Substitutions in a minibinder against a glycerol-3-phosphate dehydrogenase domain

The target is a bilaterian protein containing the N-terminal domain of NAD-dependent glycerol-3-phosphate dehydrogenase, and its sequence here may cover only that domain. The binding site is a largely hydrophobic surface formed by beta strands and neighbouring helices.

Target sequence: MSFKTKTPLKVAIIGSGNWGSAIAKIVGVNAAKYEEFDYTVKFWVLDETIDGRKLTEIINTQHENVKYLPGHKLSVNVVAVPDLVETAKDADILIFVLPHQFIRRTVDTLAGKIKPSAFAISLIKVG

Starting sequence of the 63-residue binder: SPKLVVFPLPVGEKIMDKIKAGKLNPDDEKSLGDSLFKFIKELAEAHRKGEPKGLYEVIPLDR

Predicted structure:
Amino acid sequence: MSFKTKTPLKVAIIGSGNWGSAIAKIVGVNAAKYEEFDYTVKFWVLDETIDGRKLTEIINTQHENVKYLPGHKLSVNVVAVPDLVETAKDADILIFVLPHQFIRRTVDTLAGKIKPSAFAISLIKVG
Amino acid sequence: SPKLVVFPLPVGEKIMDKIKAGKLNPDDEKSLGDSLFKFIKELAEAHRKGEPKGLYEVIPLDR
Repeated sequence: MSFKTKTPLKVAIIGSGNWGSAIAKIVGVNAAKYEEFDYTVKFWVLDETIDGRKLTEIINTQHENVKYLPGHKLSVNVVAVPDLVETAKDADILIFVLPHQFIRRTVDTLAGKIKPSAFAISLIKVG
Repeated sequence: SPKLVVFPLPVGEKIMDKIKAGKLNPDDEKSLGDSLFKFIKELAEAHRKGEPKGLYEVIPLDR
């Protein structure tokens, strides 16, 4: 029998679109597999309207990014969040899935607003 | 202070092409997921100990 003595690490995904949605699917499955990680994975999704409904609402109720990854189910632990700071502020690990031209602007917005102990990884080459 | 680390896994047009074509297959997902989470676990352990190692860039997020 093992005892959990540490708070699980929170993972957030910073980026949307086809690539970000694919990463959210993969990260959601893996974060749910391991006790080291918090079950909930926040996924930053710009809030577009699709036939009168917000995309974040569609993702959070139907678990499908109908615009950027149609036909693929996201696990229920992936939670779409429209606000960048709310997505990132509690994260221990930030996964950037943004085109390089947006990374500086995103970093500037998040400066001073994320945990001091947090670290980020970029899945896209910077520069 | 928070840091940005560039993940050394090549992410390229081939995976993006598969996604756009609706051809994201379970083998690609498993391979990427296994590699990514091995890296995340190693990095989290190194970060907790204050001893990050490797051939990756570390970029401050608070500059």

The binder meets the site mainly through its first strand and two helices. Each mutant is compared with the parent sequence, meaning the best design up to that point. All structures and binding effects, however plausible, are predictions rather than measurements.

Does changing leucine 43 to methionine hurt binding? No, it is predicted to help greatly. In the binder's second helix, Leu43 rests against target Phe119, whereas Met43 reaches both Phe119 and Ile121. The longer, flexible side chain may fit this hydrophobic patch better. The whole binder also shifts, bringing its Leu4 against target Val107 and Phe119, so the benefit may not be purely local. This mutant becomes the parent sequence.

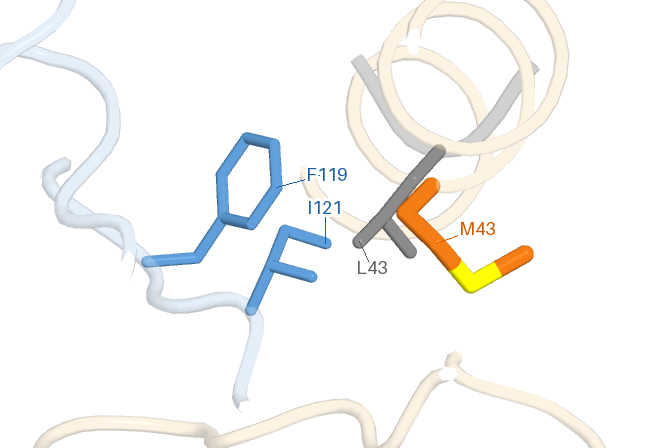
Leucine 43 (gray) to methionine (orange), with target Phe119 and Ile121 (blue). Throughout, dashed lines are the polar contacts of just the one model drawn; the description keeps to bonds found in a majority of the models.

Is the effect of valine 11 to glutamate on affinity enhancing, neutral or detrimental? Detrimental, by prediction. Val11, in the binder's first strand, touches target Trp19 and forms backbone hydrogen bonds with Ile124 and Val126. Glu11 holds no lasting contact, and binder residues 8 to 10 lose contacts too. A charge in these nonpolar surroundings probably disrupts the strand pairing. The substitution is dropped.

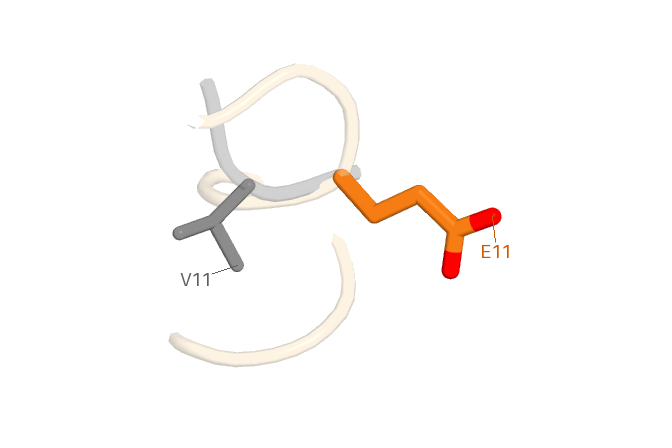
Valine 11 to glutamate, with the old binder overlaid on the new pose and no target residue near enough to draw.

Would you expect phenylalanine 7 to tyrosine, with isoleucine 19 to leucine, to destabilise the complex? No, the modelled complex is stabilised. In the binder's first helix, Ile19 touches only target Trp19, while Leu19 adds Ala22 and Ile23, perhaps because its branching suits that helix face. On the binder's strand, Tyr7 keeps the backbone bonds and contact with target Phe119 but loses Ile121. This mutant alone cannot apportion the credit, and both substitutions enter the parent sequence.

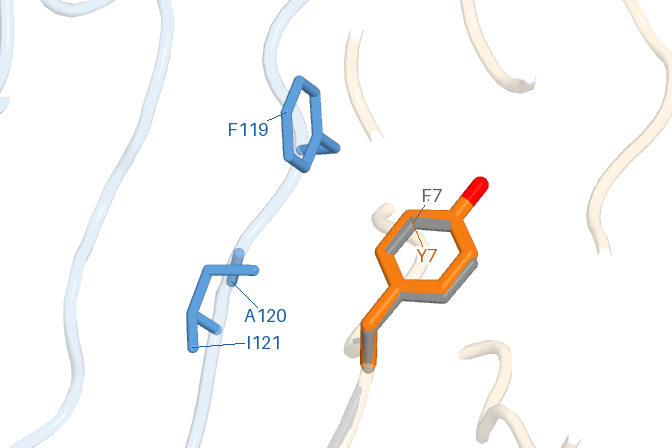
Phenylalanine 7 to tyrosine, with target Phe119, Ala120 and Ile121.

Would ordering leucine 4 to arginine, with glycine 22 to threonine, give you a better binder? No, a far worse one is predicted. Binder Leu4 nestles among target Phe96, Val107, Ile114, Phe119 and Ala120, while Arg4 only grazes Ala118 and Ala120. Binder loop position 22 goes from marginal contact to none that persists. The cost of burying a charge in a hydrophobic pocket is a plausible cause, though neither substitution is tested alone. Neither is kept.

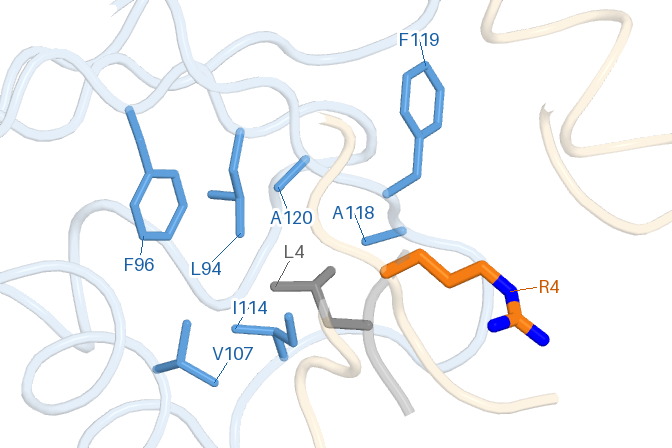
Leucine 4 to arginine, with target residues including Phe96, Val107, Ile114 and Phe119.

What is your verdict on proline 8 to tyrosine: tighter, looser or the same binding? Tighter, as computed. Pro8, in the binder's first strand, touches target Ile124, and Tyr8 lies against both Ser122 and Ile124. The larger side chain may cover more surface, and removing proline may let the strand adopt a more regular shape. Tyr8 joins the parent sequence.

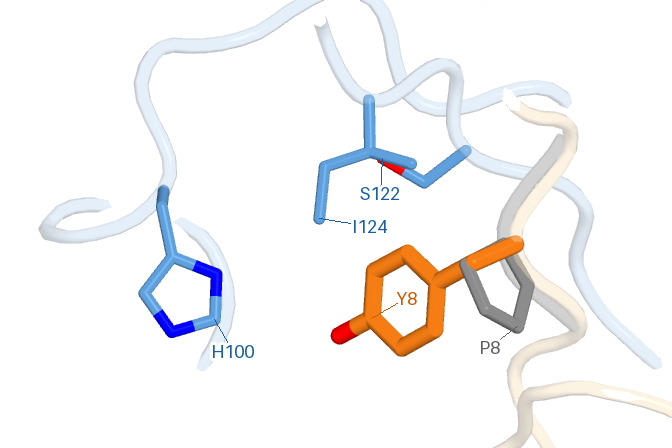
Proline 8 to tyrosine, with target His100, Ser122 and Ile124.

Which direction does affinity move with valine 11 to isoleucine and alanine 21 to asparagine? Nowhere; predicted affinity stays about level. Like valine, binder Ile11 touches target Leu123 and pairs with the backbone of Ile124 and Val126, as befits a similar beta-branched residue. Position 21, in the binder's first helix, only brushes target Asn18 either way. The parent sequence stands.

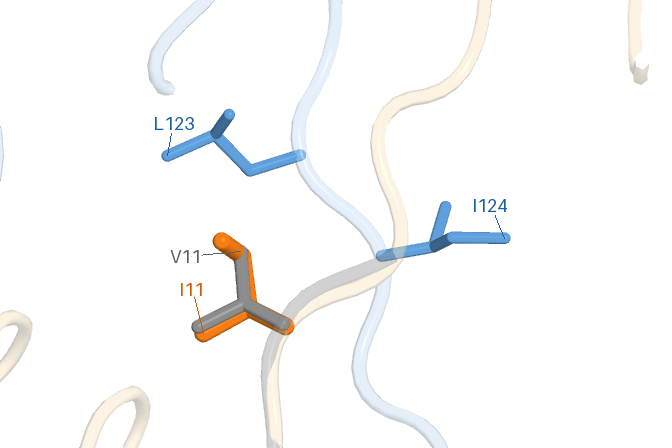
Valine 11 to isoleucine, with target Leu123 and Ile124.

Does changing valine 5 to tryptophan and tyrosine 7 to histidine hurt binding? No, predicted binding is essentially unchanged. Both binder positions keep their backbone bonds to the target strand, and His7 meets target Phe119 as tyrosine does. Reliance on the backbone probably explains the tolerance. Neither substitution is carried forward.

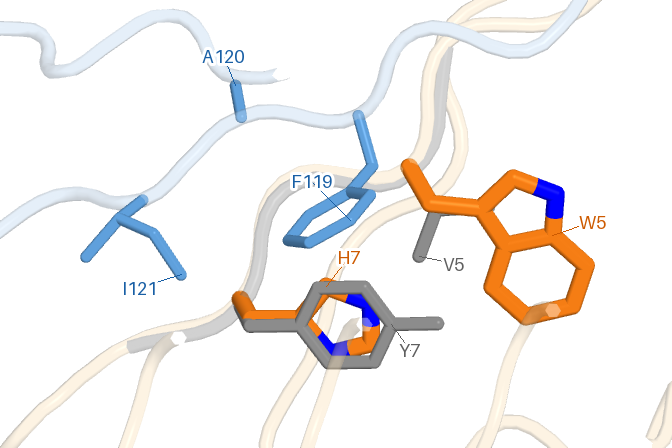
Valine 5 to tryptophan and tyrosine 7 to histidine, with target Phe119, Ala120 and Ile121.

How would you classify tyrosine 8 to leucine with alanine 44 to leucine: enhancing, neutral or detrimental? Neutral, as modelled. Binder Leu8 keeps target Ile124 but loses Ser122. In the binder's second helix, Leu44 retains alanine's contact with target Phe119 and adds target Leu9. The changes may offset each other, or position 8 may mainly need a better strand former than proline. The parent sequence is retained.

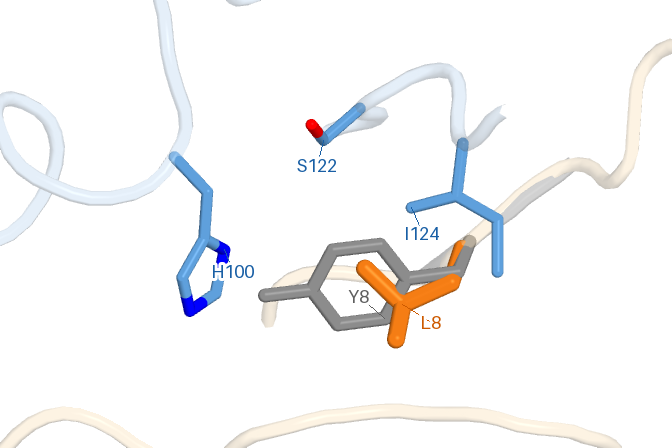
Tyrosine 8 to leucine, with target His100, Ser122 and Ile124.

Would you expect glutamate 29 to glycine to destabilise the complex? No, its computed stability stays about the same. Glu29, in the binder's second helix, lies against target Lys25 and Ile26 and forms a salt bridge with the lysine. Gly29 merely skims Ile26. Salt bridges open to water often contribute little, which may be the case here. Glutamate stays.

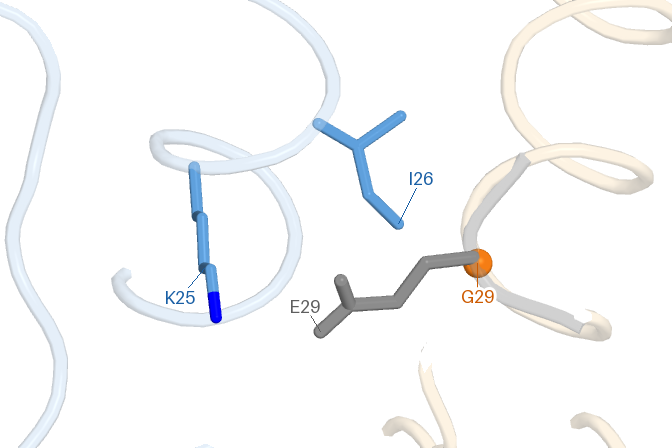
Glutamate 29 to glycine, with target Lys25 and Ile26.

Would ordering tyrosine 7 to phenylalanine give you a better binder? No, an equivalent one is predicted. Binder Phe7 keeps the backbone bonds and contact with target Phe119, and regains Ile121. The hydroxyl seems dispensable, which suggests that binder Leu19 supplies the gain in the earlier paired substitution. The parent sequence keeps Tyr7.

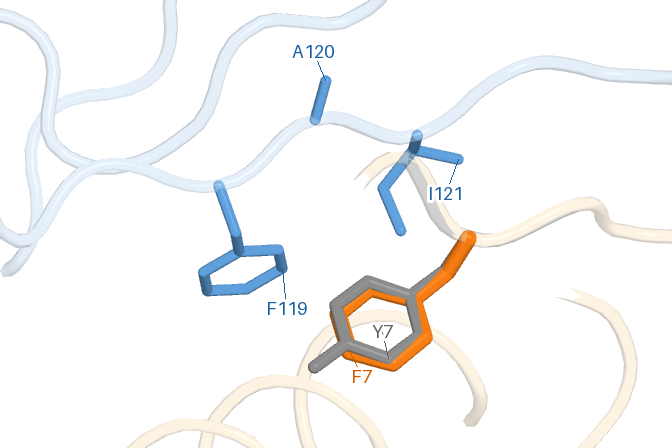
Tyrosine 7 to phenylalanine, with target Phe119, Ala120 and Ile121.

Is binding tighter, looser or the same with methionine 16 to phenylalanine and lysine 41 to tyrosine? About the same, by prediction. In the binder's first helix, Phe16 keeps methionine's contacts with target Leu123, Ile124 and Lys125 and adds Trp19. In the second, Tyr41 still touches target Phe37 but trades Tyr34 for a hydrogen bond to Glu36. Binder Met43 loses its packing, possibly cancelling any gain. Neither substitution is adopted.

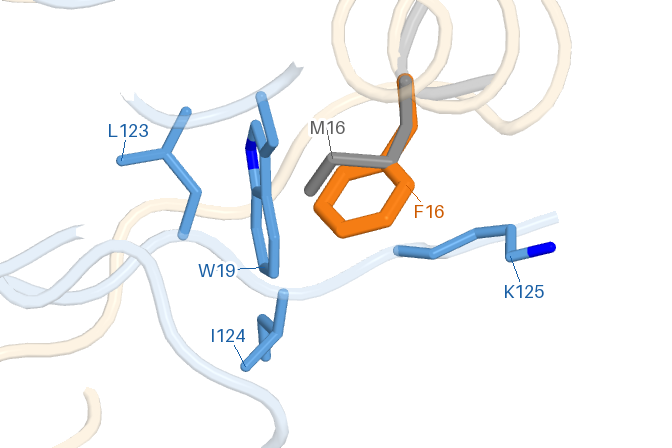
Methionine 16 to phenylalanine, with target Trp19, Leu123, Ile124 and Lys125.

Which direction does affinity move with the binder's phenylalanine 37 to tyrosine? It is predicted to stay put. This second-helix phenylalanine contacts target Val27, Asn30, Ala31, Tyr34 and Phe37. Tyrosine keeps the two aromatic partners, loses the others and hydrogen bonds to target Glu36, so a polar contact may compensate for lost packing. The parent sequence is unchanged.

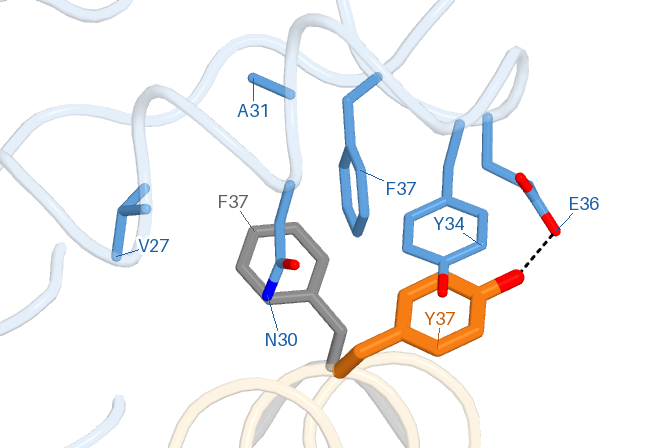
Phenylalanine 37 to tyrosine, with target Val27, Asn30, Ala31, Tyr34, Glu36 and Phe37.

Does changing leucine 32 to tyrosine hurt binding? Yes, it hurts predicted binding. Leu32, in the binder's second helix, lightly touches target Ile26, and Tyr32 makes only glancing contact with Ile23, Ile26 and Leu123. These contacts alone do not explain the loss. However, binder Leu19 loses its hold on target Trp19 and Ala22, suggesting that the bulky ring disturbs nearby packing. Leucine stays.

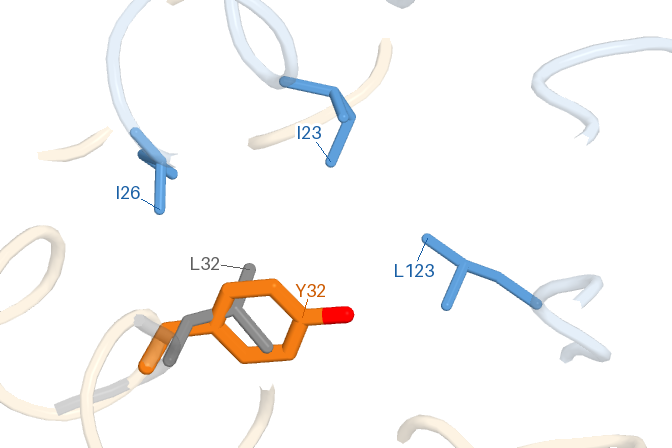
Leucine 32 to tyrosine, with target Ile23, Ile26 and Leu123.

Is proline 10 to aspartate, with aspartate 62 to lysine, enhancing, neutral or detrimental? Neutral for computed affinity. On the binder's strand, Asp10 keeps proline's contact with target Val126 and adds a hydrogen bond to its backbone, while binder Val11 and Glu13 lose theirs, perhaps an even trade. Binder loop position 62 gives up only a faint contact with target Ala111. Both substitutions are set aside.

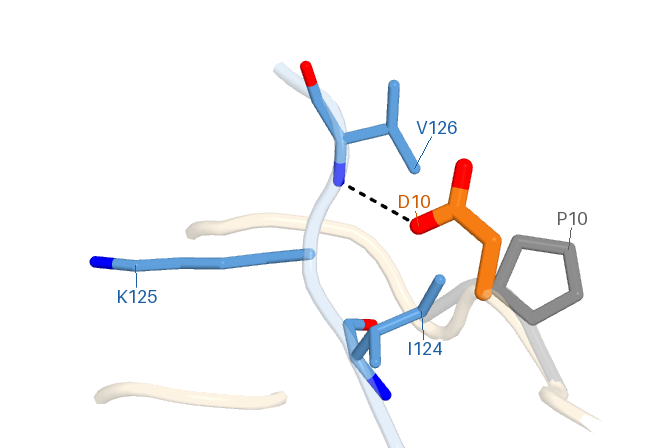
Proline 10 to aspartate, with target Ile124, Lys125 and Val126.

Would you expect leucine 9 to glutamine, with isoleucine 40 to leucine, to destabilise the complex? No, stability is expected to stay much the same. Binder Gln9 preserves the backbone bonds to target Ser122 and Ile124 and the contact with Leu123, so a neutral polar side chain seems acceptable here. In the binder's second helix, Leu40 keeps target Phe37 and Ile121 and adds Ile93, without evident net benefit. The parent sequence stands.

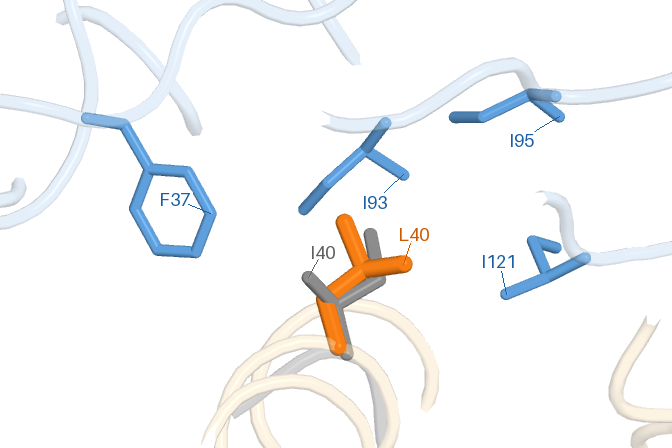
Isoleucine 40 to leucine, with target Phe37, Ile93, Ile95 and Ile121.

Would ordering leucine 4 to histidine, with leucine 19 to tyrosine, give you a better binder? No, the prediction is a far worse one. Binder His4 abandons leucine's pocket of target Phe96, Val107, Phe119 and Ala120 for loop residues Ile114, Pro116 and Ala118. Binder Tyr19 keeps target Trp19 and Ala22 but swaps Ile23 for Ile26. As with arginine, a polar residue at position 4 seems ill suited to the pocket, although tyrosine's bulk may contribute. Both are discarded.

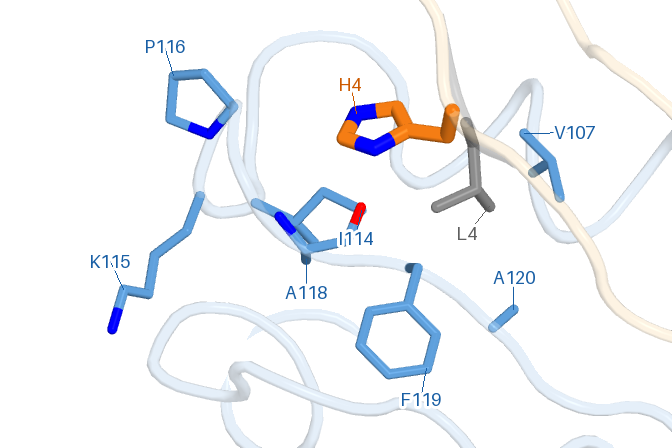
Leucine 4 to histidine, with target residues including Val107, Ile114, Pro116 and Ala118.

What is your verdict on valine 11 to isoleucine alone: tighter, looser or the same? The same, as modelled. Binder Ile11 again reproduces valine's contact with target Leu123 and its backbone bonds to Ile124 and Val126. The extra carbon appears to fit without adding much, and valine remains.

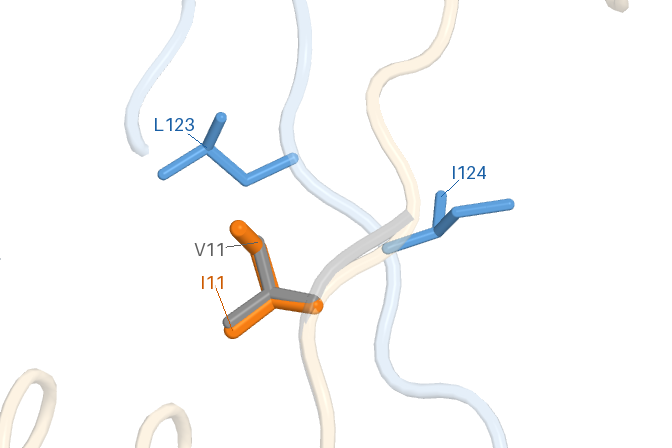
Valine 11 to isoleucine, beside target Leu123 and Ile124.

Which direction does affinity move with tyrosine 7 to phenylalanine and methionine 16 to phenylalanine? Essentially nowhere, by prediction. Binder Phe7 maintains the strand pairing and contact with target Phe119, while binder Phe16 adds target Trp19 to methionine's partners. The existing side chains apparently serve just as well, so neither is replaced.

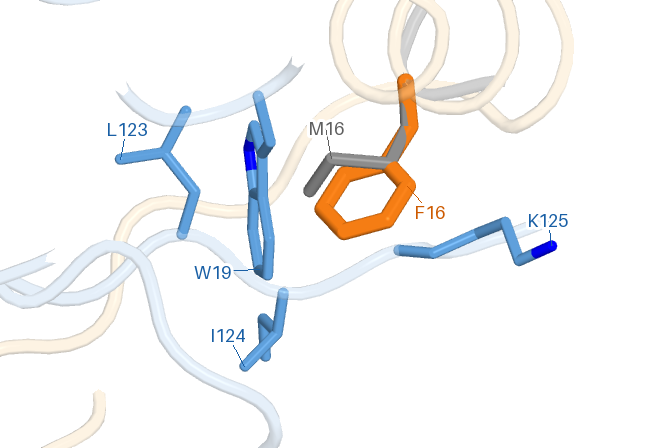
Methionine 16 to phenylalanine, beside target Trp19, Leu123, Ile124 and Lys125.

The best design overall carries phenylalanine 7 to tyrosine, proline 8 to tyrosine, isoleucine 19 to leucine and leucine 43 to methionine. It is predicted to bind far better than the starting design, with a confidently modelled interface.

Final sequence: SPKLVVYYLPVGEKIMDKLKAGKLNPDDEKSLGDSLFKFIKEMAEAHRKGEPKGLYEVIPLDR

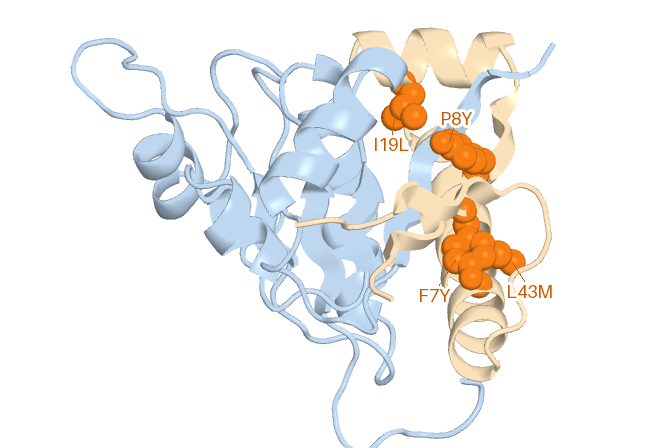
The final complex, with the target pale blue, the binder pale orange and side chains that differ from the start as orange spheres.

The predictions favor a binder whose first strand pairs with the target backbone from Ala120 to Val126. On that binder strand, they favor leucine at 4 for the pocket around target Phe96 and Val107, tyrosine over proline at 8, and valine or isoleucine at 11. Positions 5, 7, 9 and 10 appear more permissive.

In the binder's helices, the preference is for well-fitted hydrophobic side chains: methionine at 43 against target Phe119 and Ile121, leucine at 19 against target Trp19, Ala22 and Ile23, methionine or phenylalanine at 16, and an aromatic ring at 37. The salt bridge from binder Glu29 appears optional, and extra contacts do not by themselves improve predicted binding. The predictions argue against glutamate at 11, tyrosine at 32 and, on the evidence of paired substitutions, charged or polar residues at 4.